Antibody Fv design against YajA

The target was the YajA protein from Pseudomonadota, possibly a single domain of it: MKSKPTPEQVKAARIAAGLSLKEAADTFGYQLNSWQMKESAGKASRSLSIGEYEYLLLLANQHPEYKIVKK

The starting Fv, numbered sequentially along each chain (H: heavy, L: light, unprefixed residues the target's): VH: QVQLVQSGPEVKKPGASVKVSCKASGYNILKYSMSWVRQAPGQGLEWLGWIIFSNGNTNYAQKFQGRVTMTTDTSTSTASMELRSLRSDDTAVYYCARRNPPPYLTTAALLHFALDPWGQGTLVTVSS VL: DIQMTQSPVSLSASVGDRVTITCRASQSIERILNWYQQKPGRAPKLLIYYTDKLQTGGPSRFSGRGSETEFSLTISSLQPEDFATYYCQQYFGRRITFGQGTKLEIK

Co-folded model of the target and the binder:
């Protein structure tokens, strides 16, 4: 069973994807401060959804099963 | 104990290709990726790219795009790097270095961006 | 690509000295900076990751600090085994670059 990512996992995945905090917020449709809360320690209830984290891992080329390619 | 053991030194002529291999032991290679870094004599470190063992995805440094191919063979726990169209300024020690686990696999996710351990290095000499 | 500039290029110091090596990024890298130690004829060894986190088993005399574009590595009391070349390394997305290195020599 997959679980929501920790703040450290979100931060690492964003950085692996090469996204600034603002770029990540824009990509996922969040306000900047809302995204910053997803990377704040001890705030697991504000984390990315499992599906959002999966997409972030794909952007980072770090997904265990799938990759994305441009058309 | 995690070990990365690389193939032996190579001497090549300009225009040739070289393939350096890196055999991994002591860990589950399918959970990790491998970077390749080189060091010309008396010079600093230069990253060539990385490859993910589980899916074969690569990311090459722009300087080496088109000249480098990285592959893995999971049955032998081996990563390989081939550099083509060699020039004298490709003379260097070539290292494999394990990139730490992906963010989803570890509570120490920020280790993902570090290289540890490194292989012993493979000297590739390109001379006329 | 993000350029990493280390200073000084070389440094002479005595056992017991406190030394500091700096690393500057051409643009913000947040805190995503690692330090490696390399002795002659040896592969580099991870020393510090994420600016200030000491790798397991590393000596506590090594510390790192910094953020955004300015970073430093400090050795609080230099030991004979610390004479080596030190490299900073950044990553952002799929690209890795290293500083040019700082050679720490015995005085």
């Amino acid at each position: 069973m997959k679980s929501k990512p920790t703040p450290e996992q979100v931060k690492a995945a964003r950085i692996a994807a090469g996204l600034s905090l603002k770029e990540a917020a824009d990509t996922f449709g969040y306000q900047l401060n809302s995204w910053q809360m997803k990377e704040s320690a001890g705030k697991a209830s504000r984390s990315l959804s499992i599906g959002e984290y999966e997409y972030l891992l794909l952007l980072a080329n770090q997904h265990p099963e799938y990759k994305i390619v441009k058309k | 104990q995690v070990q990365l053991v690389q193939s032996g030194p190579e001497v090549k002529k300009p225009g040739a290709s070289v393939k350096v291999s890196c055999k991994a032991s002591g860990y589950n290679i399918l959970k990790y990726s491998m970077s390749w870094v080189r060091q010309a004599p008396g010079q600093g470190l230069e990253w060539l790219g990385w490859i993910i063992f589980s899916n074969g995805n690569t990311n090459y440094a722009q300087k080496f795009q088109g000249r480098v191919t990285m592959t893995t063979d999971t049955s032998t726990s081996t990563a390989s790097m081939e550099l083509r169209s060699l020039r004298s300024d490709d003379t260097a020690v070539y290292y494999c270095a394990r990139r730490n686990p992906p963010p989803y696999l570890t509570t120490a996710a920020l280790l993902h961006f570090a290289l540890d351990p490194w292989g012993q290095g493979t000297l590739v000499t390109v001379s006329s | 690509d993000i350029q990493m500039t280390q200073s000084p290029v070389s440094l002479s110091a005595s056992v017991g000295d406190r030394v500091t090596i700096t690393c500057r990024a051409s643009q913000s890298i947040e805190r995503i900076l690692n330090w490696y130690q390399q002795k002659p004829g040896r592969a580099p060894k991870l020393l510090i990751y994420y600016t200030d986190k000491l790798q397991t088993g590393g000596p506590s005399r090594f510390s790192g600090r910094g953020s955004e574009t300015e970073f430093s590595l400090t050795i609080s009391s230099l030991q004979p085994e610390d004479f080596a070349t030190y490299y900073c390394q950044q990553y952002f997305g799929r690209r890795i670059t290293f500083g040019q290195g700082t050679k720490l020599e015995i005085k």

Every structure described here, and every gain, loss or lack of change, was estimated by computation rather than measured.

Candidate 1. H:P102K with L:R94T came out far behind the starting design, the first incumbent, in the prediction. H:Pro102 in CDR-H3 had only grazed Gln62, and L:Arg94 in CDR-L3 had lain lightly against Ala16, Leu59 and Asn61. The new Fv could not be placed reliably on the target. Such faint contacts hardly explained the size of the loss, though replacing a proline may have loosened the loop.

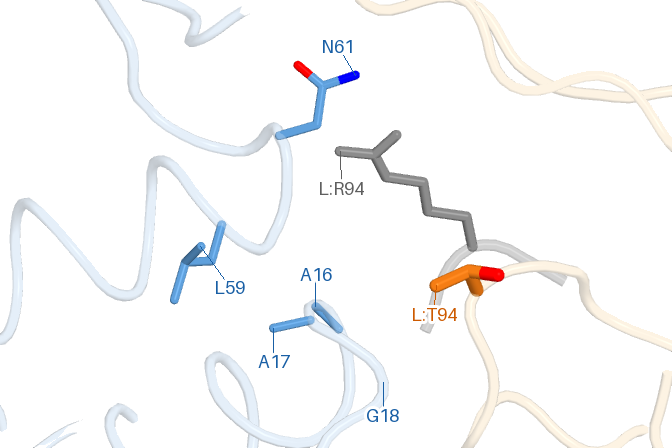
L:R94T overlaid on the incumbent's pose near Ala16, Leu59 and Asn61, with the old side chain gray, the new one orange and target residues blue. The close-ups each come from a single predicted structure, whose polar contacts are dashed; the text counts only contacts that most of the models share.

Candidate 2. Predicted affinity was much lower with H:R99T and L:G93L. H:Arg99 in CDR-H3 had barely reached Gln62, whereas L:Gly93 in CDR-L3 had made a backbone-to-backbone hydrogen bond with Ile15. No dependable pose emerged. Glycine allows close approach and unusual backbone angles, so leucine may have disrupted that bond, although the heavy-chain swap could also have contributed.

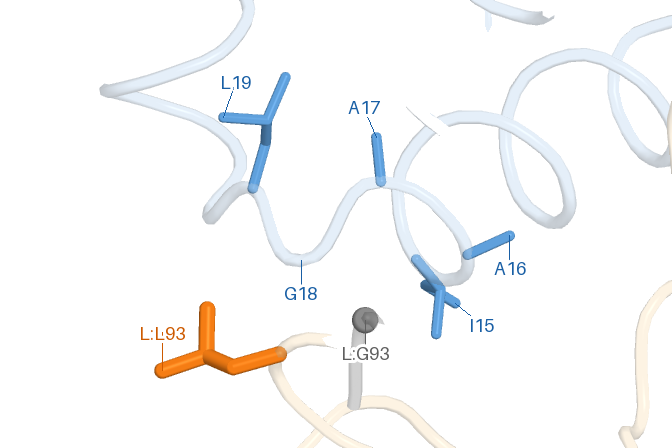
L:G93L overlaid on the incumbent's pose beside Ile15, Ala16 and Gly18.

Candidate 3. The adjacent CDR-H3 swaps H:H112Y and H:F113L were expected to reduce affinity. H:His112 had no lasting target contact, but H:Phe113 had rested on Ala12, Ile15 and Ala16, a nonpolar patch on a target helix. The candidate's placement was uncertain. Leucine kept the hydrophobic character but may have covered this patch less well than a flat ring.

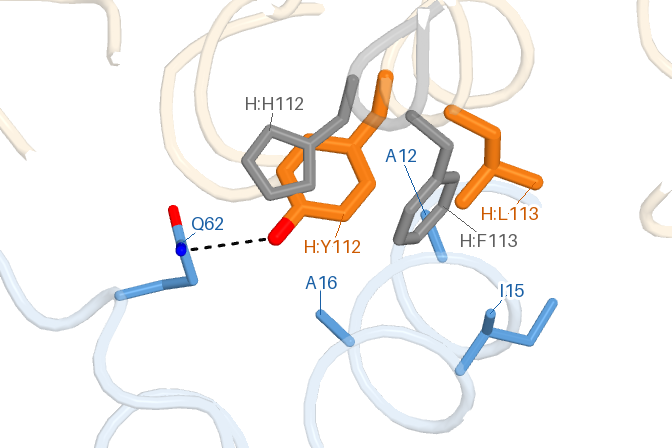
H:F113L and H:H112Y with Ala12, Ile15, Ala16 and Gln62.

Candidate 4. H:P102A and H:P103A left predicted affinity about the same, and the incumbent stayed. H:Ala102 brushed Gln62 just as the proline had. H:Pro103 had packed against Ala12 and Ala13, while its replacement lightly touched those two, Tyr53 and Gln62. Neither proline ring seemed essential when the substitute was small.

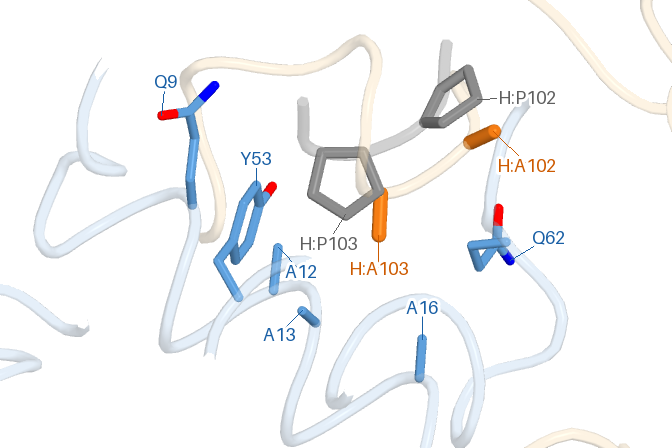
H:P103A and H:P102A with Ala12, Ala13, Tyr53 and Gln62.

Candidate 5. Combining H:Y104S with H:F113I put the design far behind in the prediction. H:Tyr104 in CDR-H3 had packed on Leu57 and Pro64 and made backbone hydrogen bonds to Gln9 and Tyr53, while H:Phe113 had covered the helical patch. With both rings gone, no pose was convincing. Serine and isoleucine probably offered too little packing surface, but their shares of the loss could not be separated.

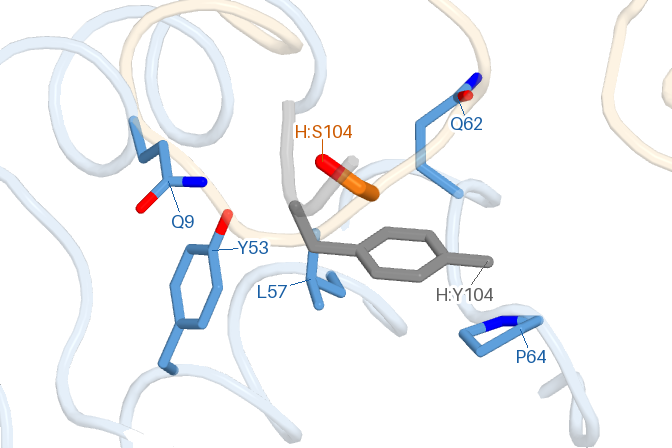
H:Y104S overlaid on the incumbent's pose among Gln9, Tyr53, Leu57 and Pro64.

Candidate 6. With H:I52N and H:F113Y, predicted affinity was lower. H:Ile52 in CDR-H2 had leaned on Asn61 and Gln62 in a target loop, and H:Phe113 on Ala12, Ile15 and Ala16. The new contacts could not be established with confidence. Both swaps put polar groups at packing sites, where shedding water may have cost more than any new hydrogen bond repaid.

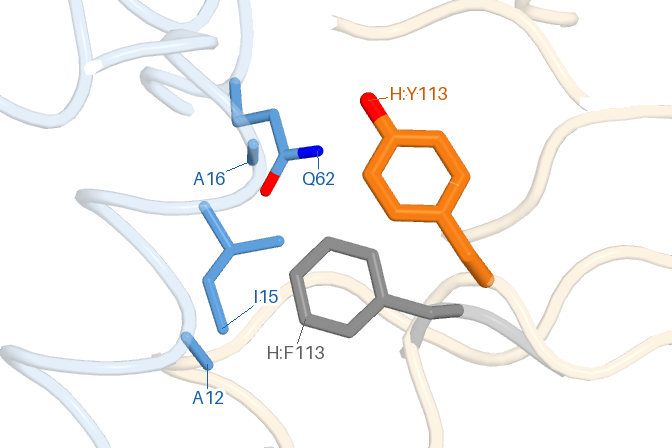
H:F113Y with Ala12, Ile15, Ala16 and Gln62.

Candidate 7. H:L110I plus L:G93V was expected to reduce affinity sharply. H:Leu110 in CDR-H3 had lain against Glu8 and Lys11, and L:Gly93 had supplied the backbone bond to Ile15. The prediction settled on no reliable arrangement. A second large loss on replacing this glycine suggested little room for a side chain, although the altered branching at H:110 remained a possible cause.

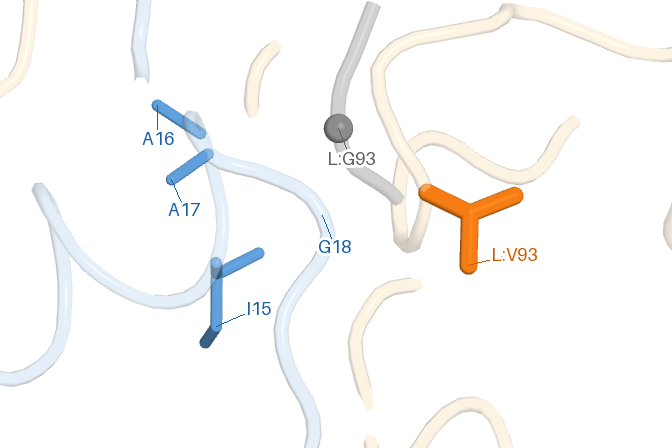
L:G93V beside Ile15, Ala16, Ala17 and Gly18.

Candidate 8. H:N55S and H:Y104H came out ahead in the prediction, and this design became the incumbent. In CDR-H2, H:Asn55 had hydrogen-bonded to the His63 backbone, whereas the shorter serine packed against Pro64. H:His104 kept the tyrosine's packing on Pro64 and backbone bond to Tyr53, but lost Gln9 and Leu57. The smaller residues may have let the loops settle better around Pro64, though the contacts did not clearly account for the gain.

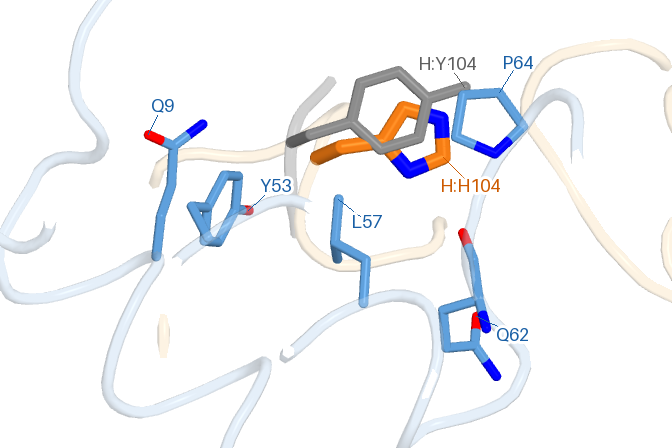
H:Y104H with Gln9, Tyr53, Leu57 and Pro64.

Candidate 9. The reversion H:S55N, made together with H:R99N and H:P103Q, gave lower predicted affinity. In the incumbent, H:Pro103 had packed on Ala12, Ala13, Leu57 and Gln62, with a backbone bond to Tyr53. Glutamine held none of these contacts, perhaps being too long and polar for that recess. H:Asn55 only skimmed His63 and Pro64, where serine had packed on the proline, and H:Asn99 lost the arginine's slight contact with Gln62.

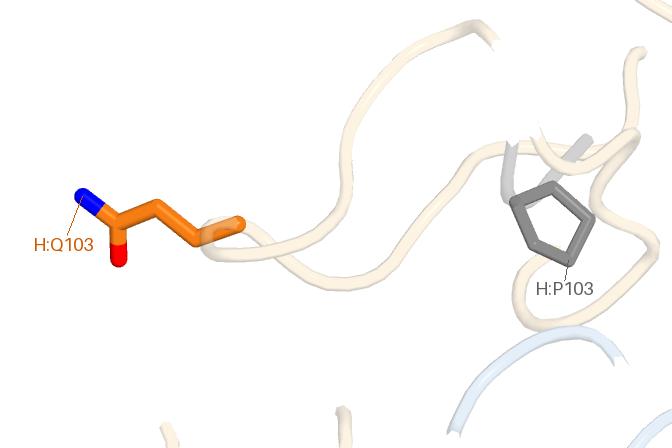
H:P103Q with the incumbent overlaid on the new pose and no target residue near enough to draw.

Candidate 10. H:W50N with H:P103W fell behind the incumbent in the prediction. H:Trp50 in CDR-H2 had packed on Asn61, and asparagine there made no steady contact. H:Trp103 reached Leu57 and Pro64 but gave up the proline's contacts with Ala12, Ala13, Tyr53 and Gln62. The Fv shifted, possibly to accommodate the bulky ring. A new bond from H:Ser54 to the Pro64 backbone and packing of H:Asn57 on Lys67 apparently did not compensate.

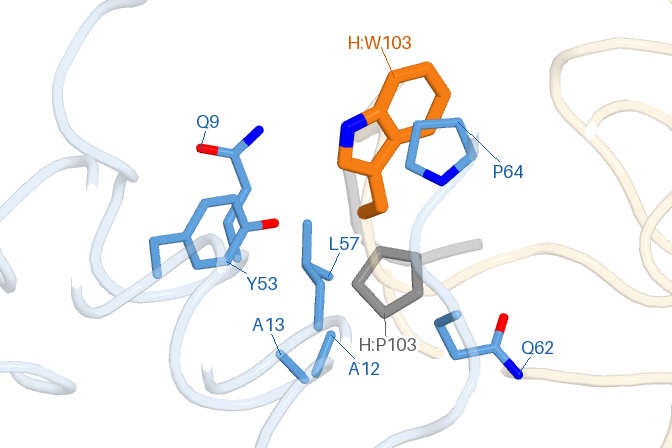
H:P103W with Ala12, Ala13, Tyr53, Leu57, Gln62 and Pro64.

Candidate 11. Predicted affinity dropped with the CDR-H3 swaps H:R99N and H:T106Y. H:Arg99 had been at the margin of Gln62 and H:Thr106 at the margin of Gln9. Neither replacement held a target contact, and the pose moved. Losing such light contacts explained little, but every candidate that replaced H:Arg99 had fallen behind, hinting that it helped shape the loop.

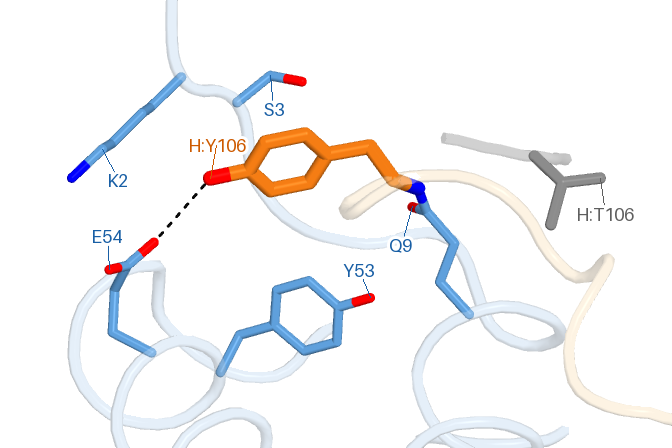
H:T106Y with the incumbent overlaid on the new pose, near Lys2, Ser3, Gln9, Tyr53 and Glu54.

Candidate 12. H:I52N and L:I32K together were expected to reduce affinity greatly. H:Ile52 had packed on Gln62, and L:Ile32 in CDR-L1 on Ile15. No trustworthy pose remained. Lysine would have brought a positive charge to a hydrophobic contact near Lys11 and Arg14, a plausible mismatch, but H:I52N had also featured in an earlier loss.

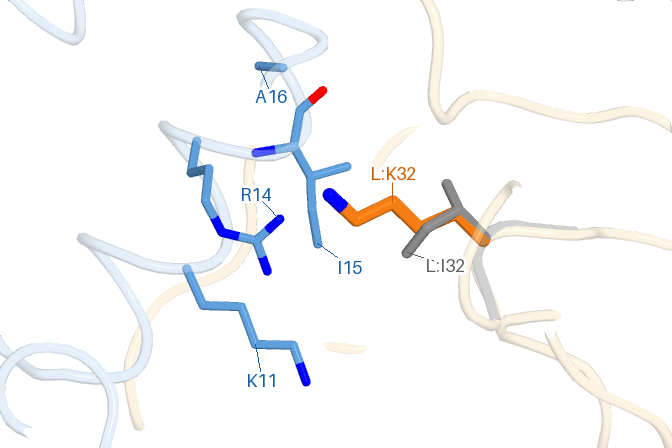
L:I32K overlaid on the incumbent's pose near Lys11, Arg14 and Ile15.

Candidate 13. The triple swap H:T106E, H:F113L and L:F92G came out far behind in the prediction. In this incumbent, H:Thr106 and H:Phe113 had only brushed Gln9 and Ala12, respectively, while L:Phe92 in CDR-L3 had spread across Ile15, Gly18 and Leu19. The candidate had no well-defined position on the target. Removing the light-chain ring was a likely cause, since glycine has no side chain to cover that surface, but it was not tested alone.

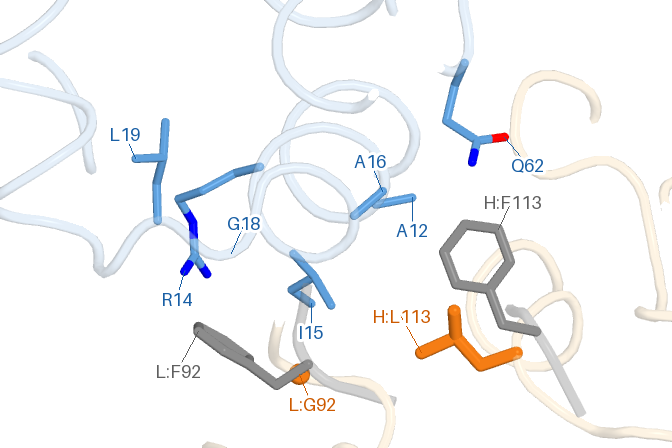
L:F92G and H:F113L overlaid on the incumbent's pose with Ala12, Ile15, Gly18 and Leu19.

Candidate 14. H:I52L, H:P101A and H:P103G were expected to enhance affinity, and all were carried forward in the new incumbent. H:Leu52 preserved the isoleucine's packing on Gln62, which H:Ala101 now grazed where proline had made no steady contact. H:Gly103 traded the proline's packing and backbone bond for light touches on Tyr53, Leu57 and Gln62. Meanwhile CDR-H2 gained packing, with H:Trp50 on Gln62, H:Ser54 on Pro64 and H:Ser55 on Glu65. A more flexible CDR-H3 may have let the neighbouring loop seat more closely, though no single swap could be credited.

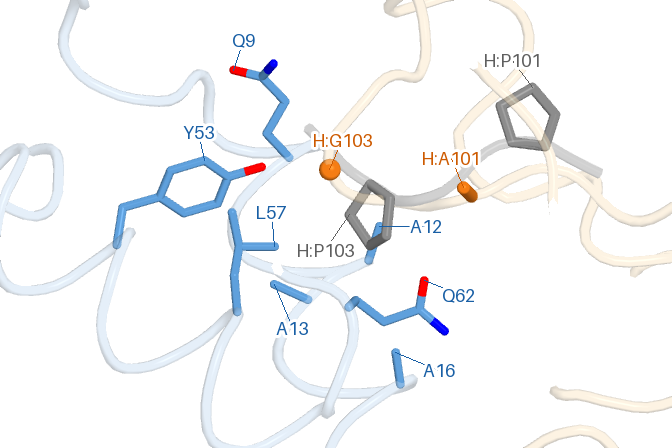
H:P103G and H:P101A with Ala12, Ala13, Tyr53, Leu57 and Gln62.

Candidate 15. H:H104Y with H:T107S made no appreciable difference in the prediction, and neither was kept. H:His104 had packed on Pro64, whereas the restored tyrosine lay against Lys2, Tyr53, Glu54 and Leu57 and hydrogen-bonded to Glu54. H:Gly103 gained a backbone bond to Gln9, and L:Tyr91 a bond to Gln62. However, H:Ser107 lost the threonine's faint contact with Glu8, and H:Leu110 came off Glu8 and Gln9. The gains and losses seemed to cancel.

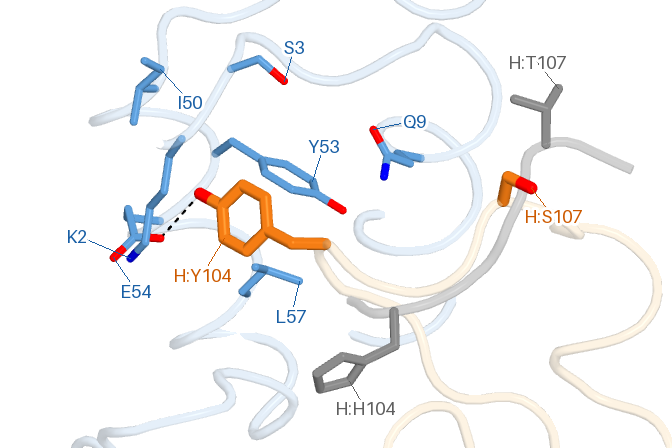
H:H104Y and H:T107S with the incumbent overlaid on the new pose, near Lys2, Gln9, Tyr53, Glu54 and Leu57.

Candidate 16. Predicted affinity was higher with H:N100R and L:I32V, and the pair entered the incumbent. Neither asparagine nor arginine at H:100 in CDR-H3 held a steady target contact. L:Val32 packed on Ile15 as isoleucine had, keeping that contact hydrophobic with a smaller side chain, and H:Leu110 lost its packing on Gln9. These contacts did not explain the improvement.

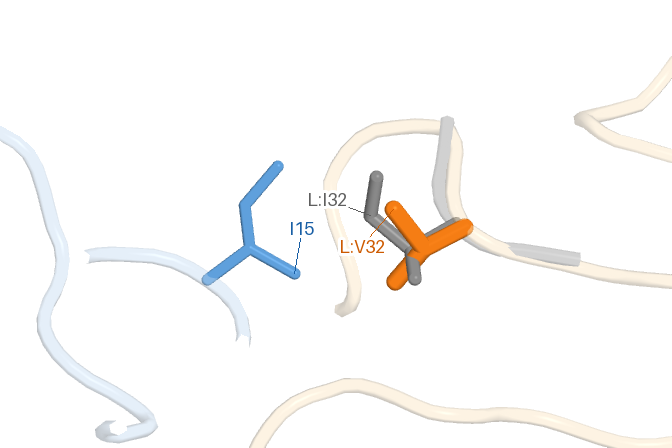
L:I32V beside Ile15.

Candidate 16 was the best design overall, far ahead of the start in the prediction and with a confidently modelled interface. It carried H:I52L, H:N55S, H:N100R, H:P101A, H:P103G, H:Y104H and L:I32V.

Its sequence was: VH: QVQLVQSGPEVKKPGASVKVSCKASGYNILKYSMSWVRQAPGQGLEWLGWILFSSGNTNYAQKFQGRVTMTTDTSTSTASMELRSLRSDDTAVYYCARRRAPGHLTTAALLHFALDPWGQGTLVTVSS VL: DIQMTQSPVSLSASVGDRVTITCRASQSIERVLNWYQQKPGRAPKLLIYYTDKLQTGGPSRFSGRGSETEFSLTISSLQPEDFATYYCQQYFGRRITFGQGTKLEIK

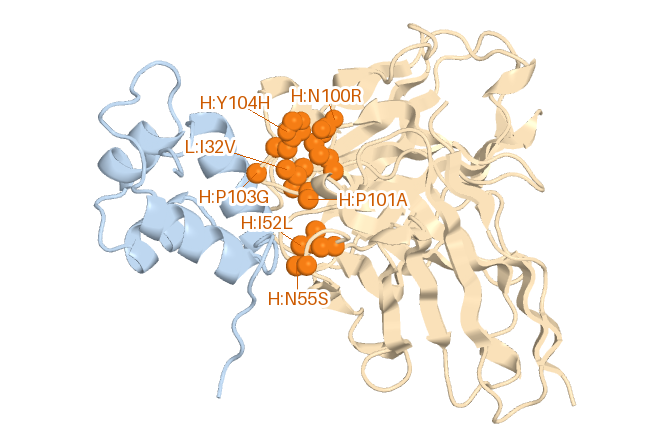
The final complex, with the target pale blue, the Fv pale orange and side chains differing from the start as orange spheres.

The predictions favored a binder that held two parts of YajA, although swaps were always combined and preferences at single positions remained inferences. Around the Ile15 helix, they favored a compact hydrophobic residue at L:32, an aromatic ring at L:92 over Ile15, Gly18 and Leu19, and glycine at L:93 for the backbone bond. H:Leu105, H:Leu110 and H:Phe113 supplied nonpolar packing around Ala12, and the acidic L:Glu30 formed a salt bridge with Arg14.

Along the loop from Asn61 to Lys67, the predictions favored tryptophan at H:50 against Asn61 and Gln62, an aliphatic residue at H:52 against Gln62, and small serines at H:54 and H:55 around Pro64. Polar groups completed this site: H:Asn57 bonded to Asn61 and the Tyr66 backbone, the H:Thr58 backbone to Asn61, and L:Arg94 to the Leu59 backbone. In CDR-H3, small residues suited H:101 to H:103, and either histidine or tyrosine served at H:104.

The swaps to avoid, judging by the company they kept in predicted losses, were large residues at H:103, branched side chains at L:93, polar or charged ones at H:52 and L:32, replacement of H:Arg99 or H:Phe113, and removal of the rings at H:50, H:104 and L:92.